# Side-chain changes in a minibinder against a DUF4144 family protein

The target was a DUF4144 family protein from *Photobacterium sanguinicancri*.

Target sequence: MVSWPAILKLEGDSELTYFASQAQWNDSDDVHQAIYSDEDMLIDVTGKIFKLLEQPTQASLSMPEPVPSSSTIQLRSDNTSLYLDQICDLIKLHQSCIGDCCIAKISFPSIKHAIQSLAPAK

Starting binder: PPEHISELELKVRIGQLRDRFRARGDEESVRAVMRVAERVRGATAADYPSIWYQIQALMERLAQ

The two are predicted to dock like this:
Amino acid sequence: MVSWPAILKLEGDSELTYFASQAQWNDSDDVHQAIYSDEDMLIDVTGKIFKLLEQPTQASLSMPEPVPSSSTIQLRSDNTSLYLDQICDLIKLHQSCIGDCCIAKISFPSIKHAIQSLAPAK
Amino acid sequence: PPEHISELELKVRIGQLRDRFRARGDEESVRAVMRVAERVRGATAADYPSIWYQIQALMERLAQ
Repeated sequence: MVSWPAILKLEGDSELTYFASQAQWNDSDDVHQAIYSDEDMLIDVTGKIFKLLEQPTQASLSMPEPVPSSSTIQLRSDNTSLYLDQICDLIKLHQSCIGDCCIAKISFPSIKHAIQSLAPAK
Repeated sequence: PPEHISELELKVRIGQLRDRFRARGDEESVRAVMRVAERVRGATAADYPSIWYQIQALMERLAQ
């Protein structure tokens, strides 16, 4: 459903958070504990937008649990997408937010290249 | 407060507080946490230090 890698964009903050894979998303326990709003989104490598929904605990009711803090954030596509130029604009704002002074000419040949530019350096 | 405060960090802390207060049955504190969550929704970076202090106060309440 999600085509990884993807970036998490919160309304009100220009800082983006990169996720390389479904496994990394699933293993990010802290991220799944957050309370998201309707304006927050995950954007995948194809530019598709996913909403972040706190999943009802119907399955948890059949399994009493004082412990598992791993409530699953459901990712739901609303069939909307961003174009490459919109994603490049997000990356420009992200780089400005983290203090990168060389943001004037950020351009990428594809959405995949743009999102991959946010991957942690190796 | 930290020199850099991200919205994601704020939202994670708020979610943790809600879950912890719910687990102990402290509904008054759950309501207080949810008011902070609503504040984050309308906030900008200029508001983040104030919100951070509210979160620290709730963390201290949880530690009691």

All structures and binding effects here are computed predictions, and experiments might show something different.

## R41V+A43F

On the binder's second helix, R41 rested against target S37 and formed a salt bridge with target E39, while A43, in the following loop, grazed target G12. Predicted affinity after R41V+A43F was essentially unchanged, and the starting design stayed. V41 lay against target E11 and F43 found no steady partner, so the salt bridge appeared dispensable.

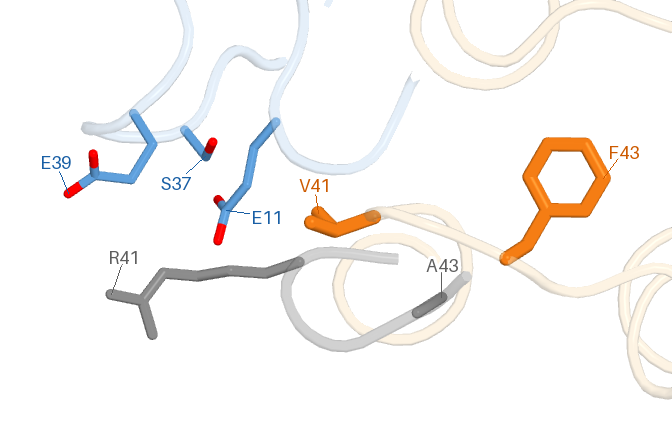
R41V+A43F beside target E11, S37 and E39, with old side chains gray, new ones orange and target residues blue. Dashes in these pictures mark polar contacts in a single prediction; a bond that most other predictions lack is treated as absent in the text.

## I14M+M34I

I14 on the first helix brushed target I35, and M34 on the second packed against it. The variant was predicted to bind less strongly and was dropped. Both new residues only skimmed target I35, although binder A37 now packed there. A β-branched isoleucine may have suited the second helix poorly, but the changes were not separated.

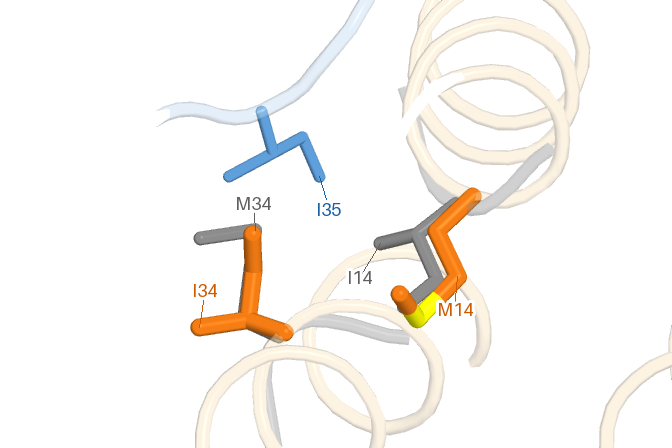
I14M+M34I around target I35.

## V12I

V12, on the first helix, leaned on target D30. In the model, V12I associated more readily than the starting binder and became the best design so far. Isoleucine kept that contact and also reached target V31, its extra carbon probably burying more nonpolar surface.

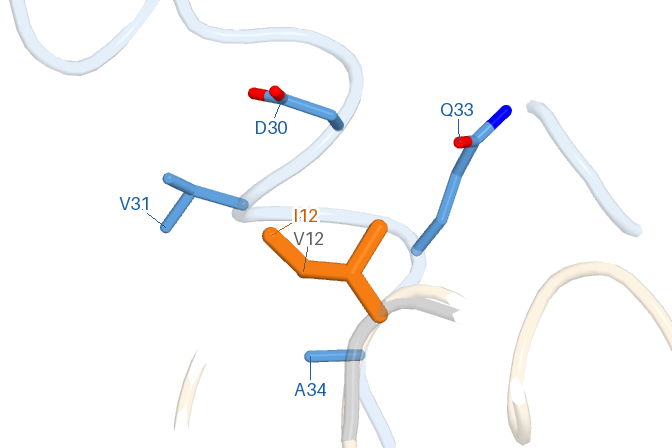
V12I near target D30, V31, Q33 and A34.

## E7R+Q56R

E7, on the first helix, packed against target L10 and D13 and hydrogen-bonded with D13, but held its negative charge close to target D13 and D40. Q56, on the third helix, had no lasting contact. The pair seemed to help predicted binding and was carried forward.

R7 lay along target L10, G12 and D13 and hydrogen-bonded to the backbone of target E11. Binder K11 gained contacts with target L10 and the I35 backbone, while R56 stayed clear. Relief of charge repulsion is a plausible reason, though either arginine could have helped against this acidic target.

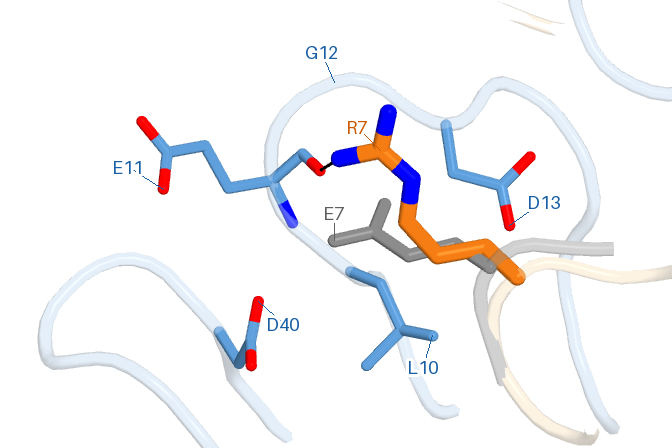
E7R beside target L10, E11, G12, D13 and D40.

## G15L

G15, on the first helix, sat just within reach of target Q33 and I35. Predicted affinity with leucine there was far lower, and the change was rejected. No reliable bound arrangement emerged. The helix probably approached the target too closely to leave room for this side chain.

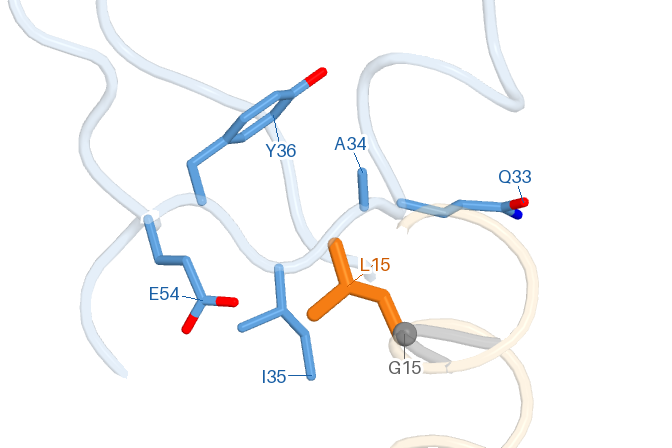
G15L, overlaid on the earlier pose, near target Q33, A34 and I35.

## Y53D

Y53, on the third helix, made no steady contact with the target. The Y53D variant was expected to bind about as strongly as the best design so far and was not kept. Aspartate made no contact either, presumably lying too far away for its charge to matter.

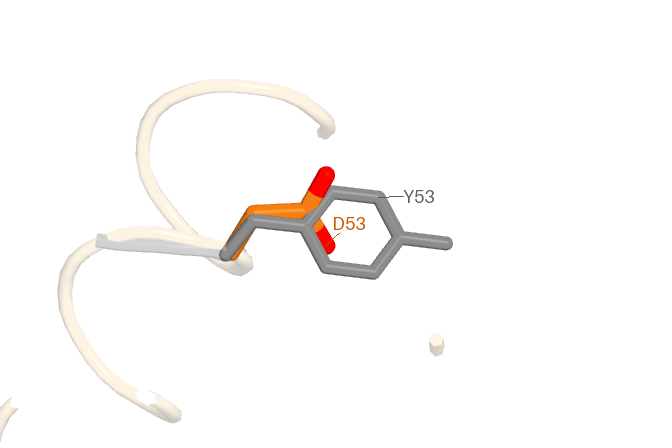
Y53D, with no target residue close enough to draw.

## R7K+D19T

R7 ran along the target's L10–D13 loop, and D19, further down the same helix, grazed target S71. The modelled variant associated about as readily as the best design so far, which stayed. K7 retained target L10, D13 and the backbone bond to E11, while T19 brushed target P68. Lysine apparently did most of arginine's job.

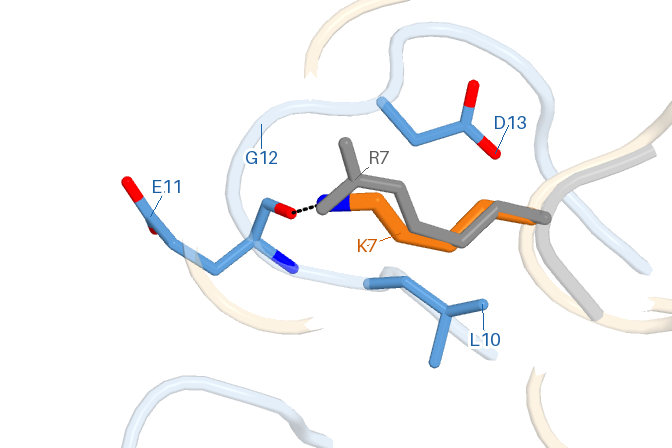
R7K beside target L10, E11, G12 and D13.

## I12Y+G15K+Q16Y+R41K

I12 packed on target D30 and V31, G15 lay near target Q33 and I35, Q16 hydrogen-bonded to target Q33, and R41 paired with target E39. Together the changes hurt predicted binding badly and were discarded.

K15 made new contacts, including a salt bridge to target E54, but Y12 shifted to target Q33, Y16 lost its partner and K41 lay on target S37. Binder H4 also let go of target E15, and binder L8 of target L8 and T17. The added bulk may have levered the helix out of its seat.

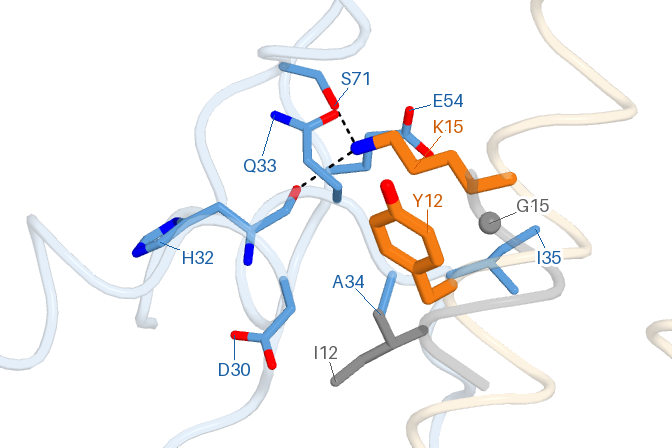
G15K and I12Y near target D30, Q33, I35 and E54.

## E9L+I14V+M34L+D47E

E9 on the first helix and D47 on the third had no steady target partners, while I14 skimmed target I35 and M34 packed against it. Predicted affinity turned out higher, and all four changes were adopted. V14 and L34 made only glancing contact with target I35, and L9 and E47 made none, so the contacts did not explain the gain.

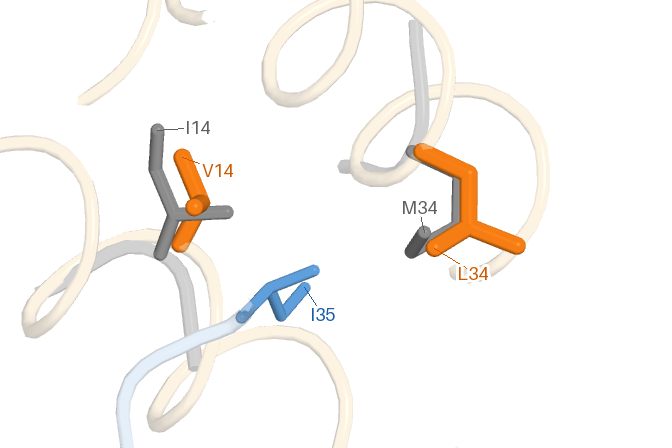
M34L and I14V around target I35.

## R7Q+A23Y

R7 hydrogen-bonded to the backbone of target E11 and G12, while A23, on the first helix, had no regular partner. The variant was predicted to bind about as strongly and was not taken up. Q7 kept target L10, D13 and the E11 bond, and Y23 reached target P66, V67 and P68. Either a positive charge was unnecessary at position 7, or the tyrosine made up for its loss.

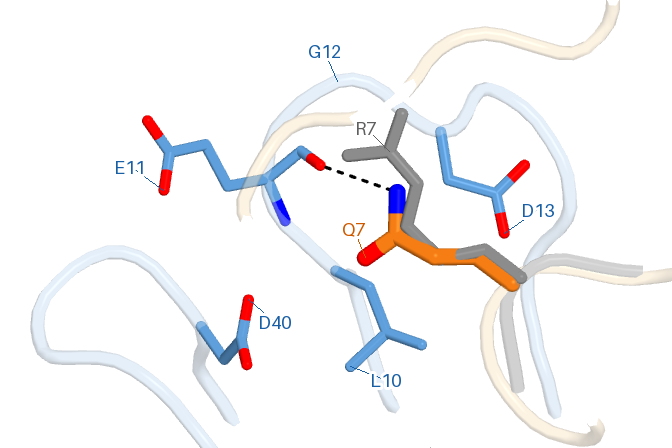
R7Q beside target L10, E11, G12, D13 and D40.

## G15W+R41N

G15 faced target Q33 and I35, and R41 contacted target S37 and E39. The variant associated far less readily in the model and was rejected. The binder docked differently, with W15 against target L10, G12 and D13, and N41 making only faint contacts. As with leucine, the original site probably had no room at position 15.

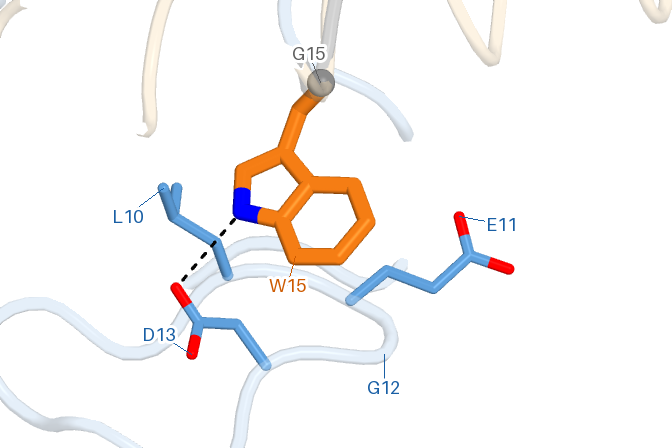
G15W by target L10, G12 and D13, with the earlier binder overlaid on the new pose.

## L8I

Binder L8, on the first helix, sat against target L8, L10 and T17. L8I looked neutral for predicted binding, and leucine stayed. Isoleucine kept target L10 and traded the others for Y36, suggesting that this patch accepted either hydrophobic shape.

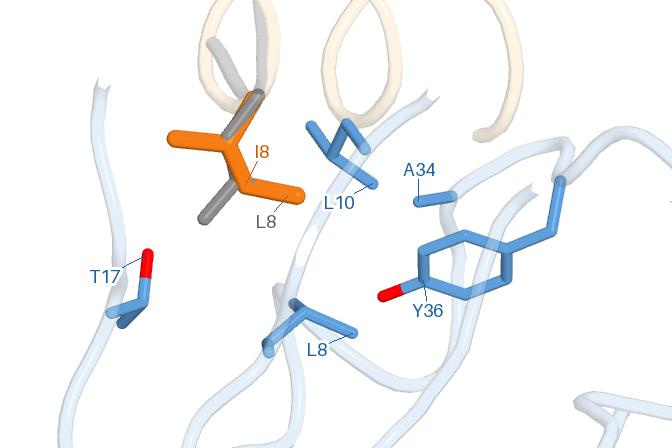
L8I among target L8, L10, T17 and Y36.

## K11A+I12V

K11, on the first helix, packed on target L10, hydrogen-bonded to the backbone of target I35 and formed a salt bridge with target D40. I12 covered target D30 and V31. Computed affinity came out lower, and the pair was dropped.

A11 kept only the backbone-to-backbone bond with target I35, and V12 touched target D30 and A34 but missed V31. Since I12V undid an earlier gain, the lysine's own share of the loss was unclear.

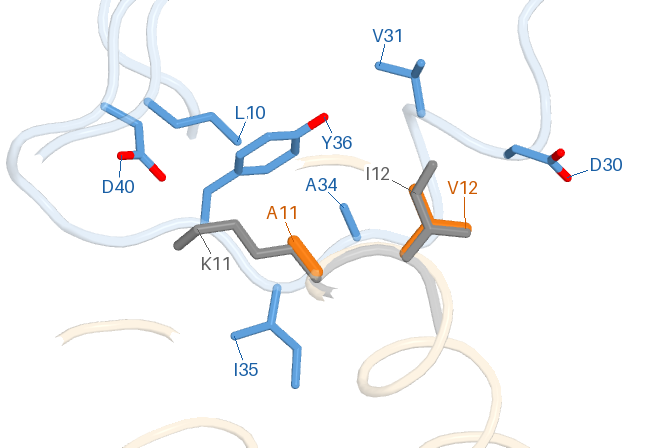
K11A+I12V near target L10, D30, V31, I35 and D40.

## R7N+R18L

R7 held the target's L10–D13 loop, while R18, on the first helix, packed on target I35 and formed a salt bridge with target E54. The variant was predicted to bind far less strongly and was discarded. N7 still touched target L10 and D13 but lost the bonds to E11 and G12, and L18 hardly reached target I35. Losing the E54 salt bridge may have mattered most, though asparagine's short reach could also have contributed.

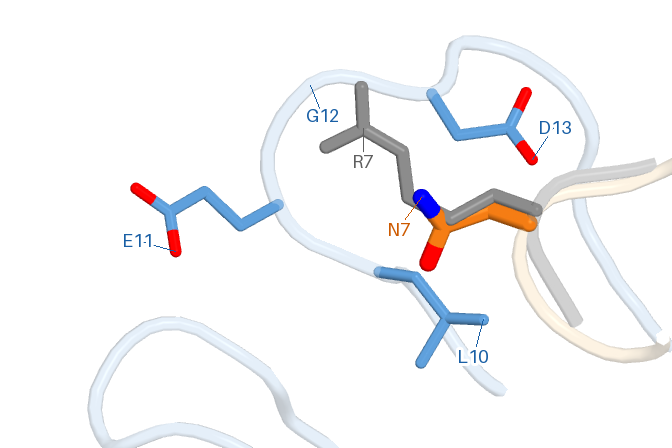
R7N beside target L10, E11, G12 and D13.

## K11D+A23F+A37M+R41Y

K11 and R41 paired with target D40 and E39, respectively. A23 had no steady contact, and A37, on the second helix, grazed target I35. Modelled association was far poorer than for the best design so far, which stayed. The variant found no convincing pose. Aspartate facing target D40 would replace attraction with repulsion, making it one suspect among the four changes.

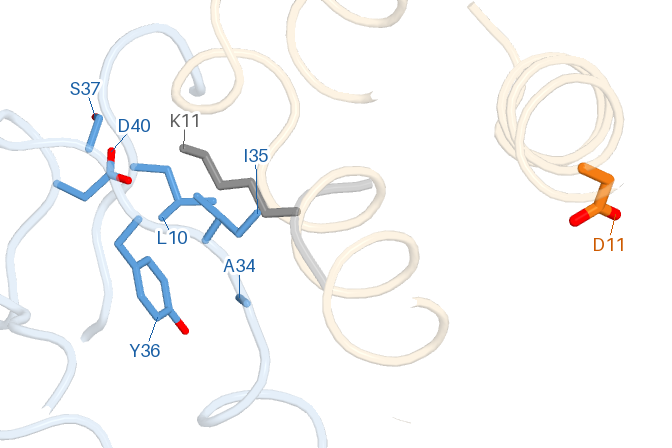
K11D, overlaid on the earlier pose, near target L10, I35 and D40.

## G15V+Q16N+R18D+D19Q

Along the first helix, G15 lay close to target Q33 and I35, Q16 bonded to target Q33, R18 paired with target E54, and D19 brushed target S71. The set severely hurt predicted binding and was not kept. The model could not place the binder with confidence. Crowding at position 15 and an acid facing target E54 were both plausible causes.

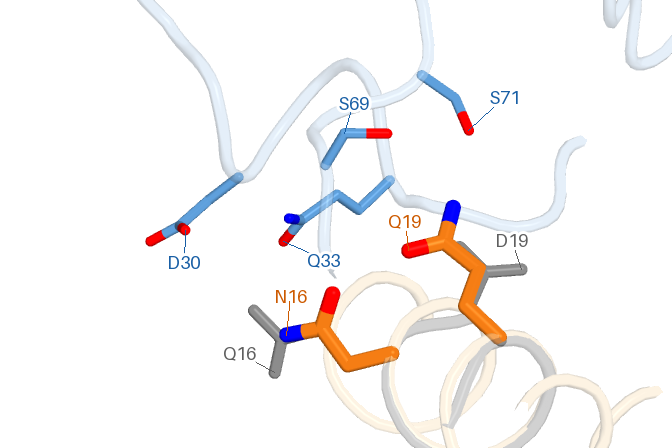
D19Q and Q16N, overlaid on the earlier pose, near target D30, Q33 and S71.

## L34F

L34 made glancing contact with target I35. Predicted affinity after L34F was about the same, so leucine remained. The ring packed more fully on target I35, which suggested that closer contact from this position added little.

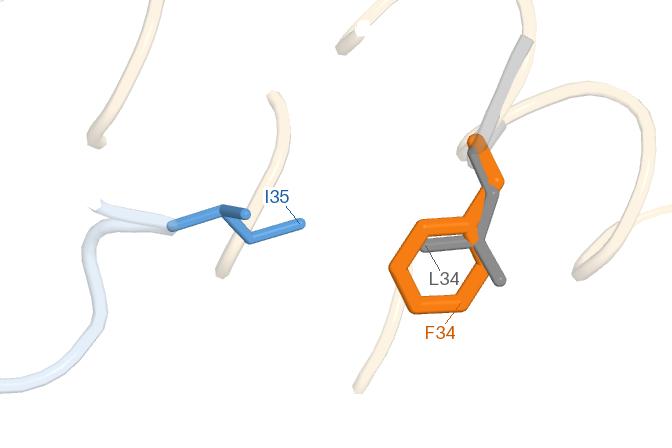
L34F beside target I35.

## I12V+G15K+S50E+Q54E

I12 rested on target D30 and V31, and G15 near target Q33 and I35. S50 and Q54, on the third helix, had no steady partners. The variant was expected to bind much less strongly and was rejected. It had no dependable pose. Filling position 15 was again a likely cause, perhaps compounded by the smaller valine and added negative charge.

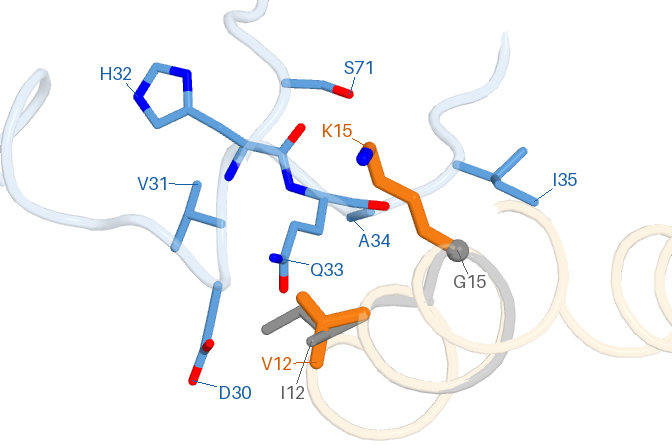
G15K and I12V, overlaid on the earlier pose, near target D30, V31, Q33 and I35.

## I12V+R18F+A37E+R41M

I12 contacted target D30 and V31, R18 and R41 paired with target E54 and E39, and A37 skimmed target I35. In the prediction this variant associated far less readily, and it was set aside. No trustworthy complex formed. Removing both arginines while adding a glutamate probably suited the acidic surface poorly, but no single change could be blamed.

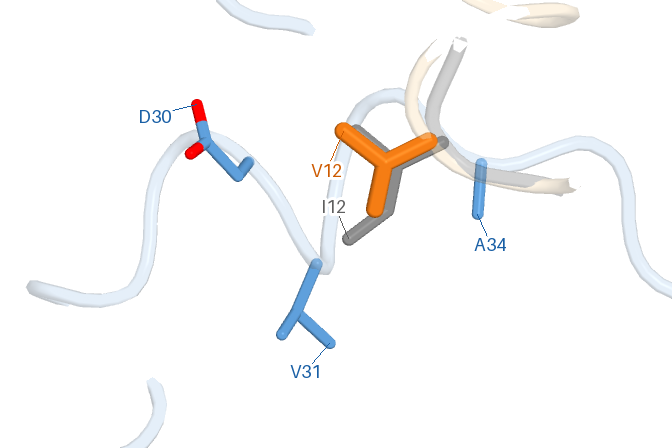
I12V, overlaid on the earlier pose, near target D30, V31 and A34.

## The final design

The best design overall carried E7R+E9L+V12I+I14V+M34L+D47E+Q56R. It was predicted to bind far better than the starting binder, with a confidently modelled interface.

Final binder: PPEHISRLLLKIRVGQLRDRFRARGDEESVRAVLRVAERVRGATAAEYPSIWYQIRALMERLAQ

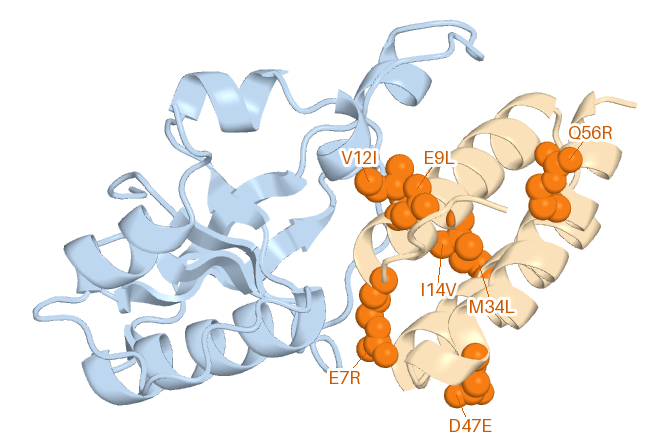
The final complex, with the target pale blue, the binder pale orange and side chains that differ from the start as orange spheres.

## What this target wants

The predictions favored an interface carried by the binder's first helix. Position 7 suited a long, nonacidic polar side chain against the target's L10–D13 loop, position 8 leucine or isoleucine on target L10, and position 12 isoleucine reaching target V31. Binder K11 and R18 paired with target D40 and E54, and designs replacing either did worse, though always alongside other changes. Binder H4 and Q16 added hydrogen bonds to target E15 and Q33, while position 34 and the salt bridge from R41 were more forgiving.

Above all, the predictions favored keeping glycine at position 15, where every replacement tried came with a large loss. They also argued against acidic residues at positions 7, 11 and 18, which face the target's own carboxylates.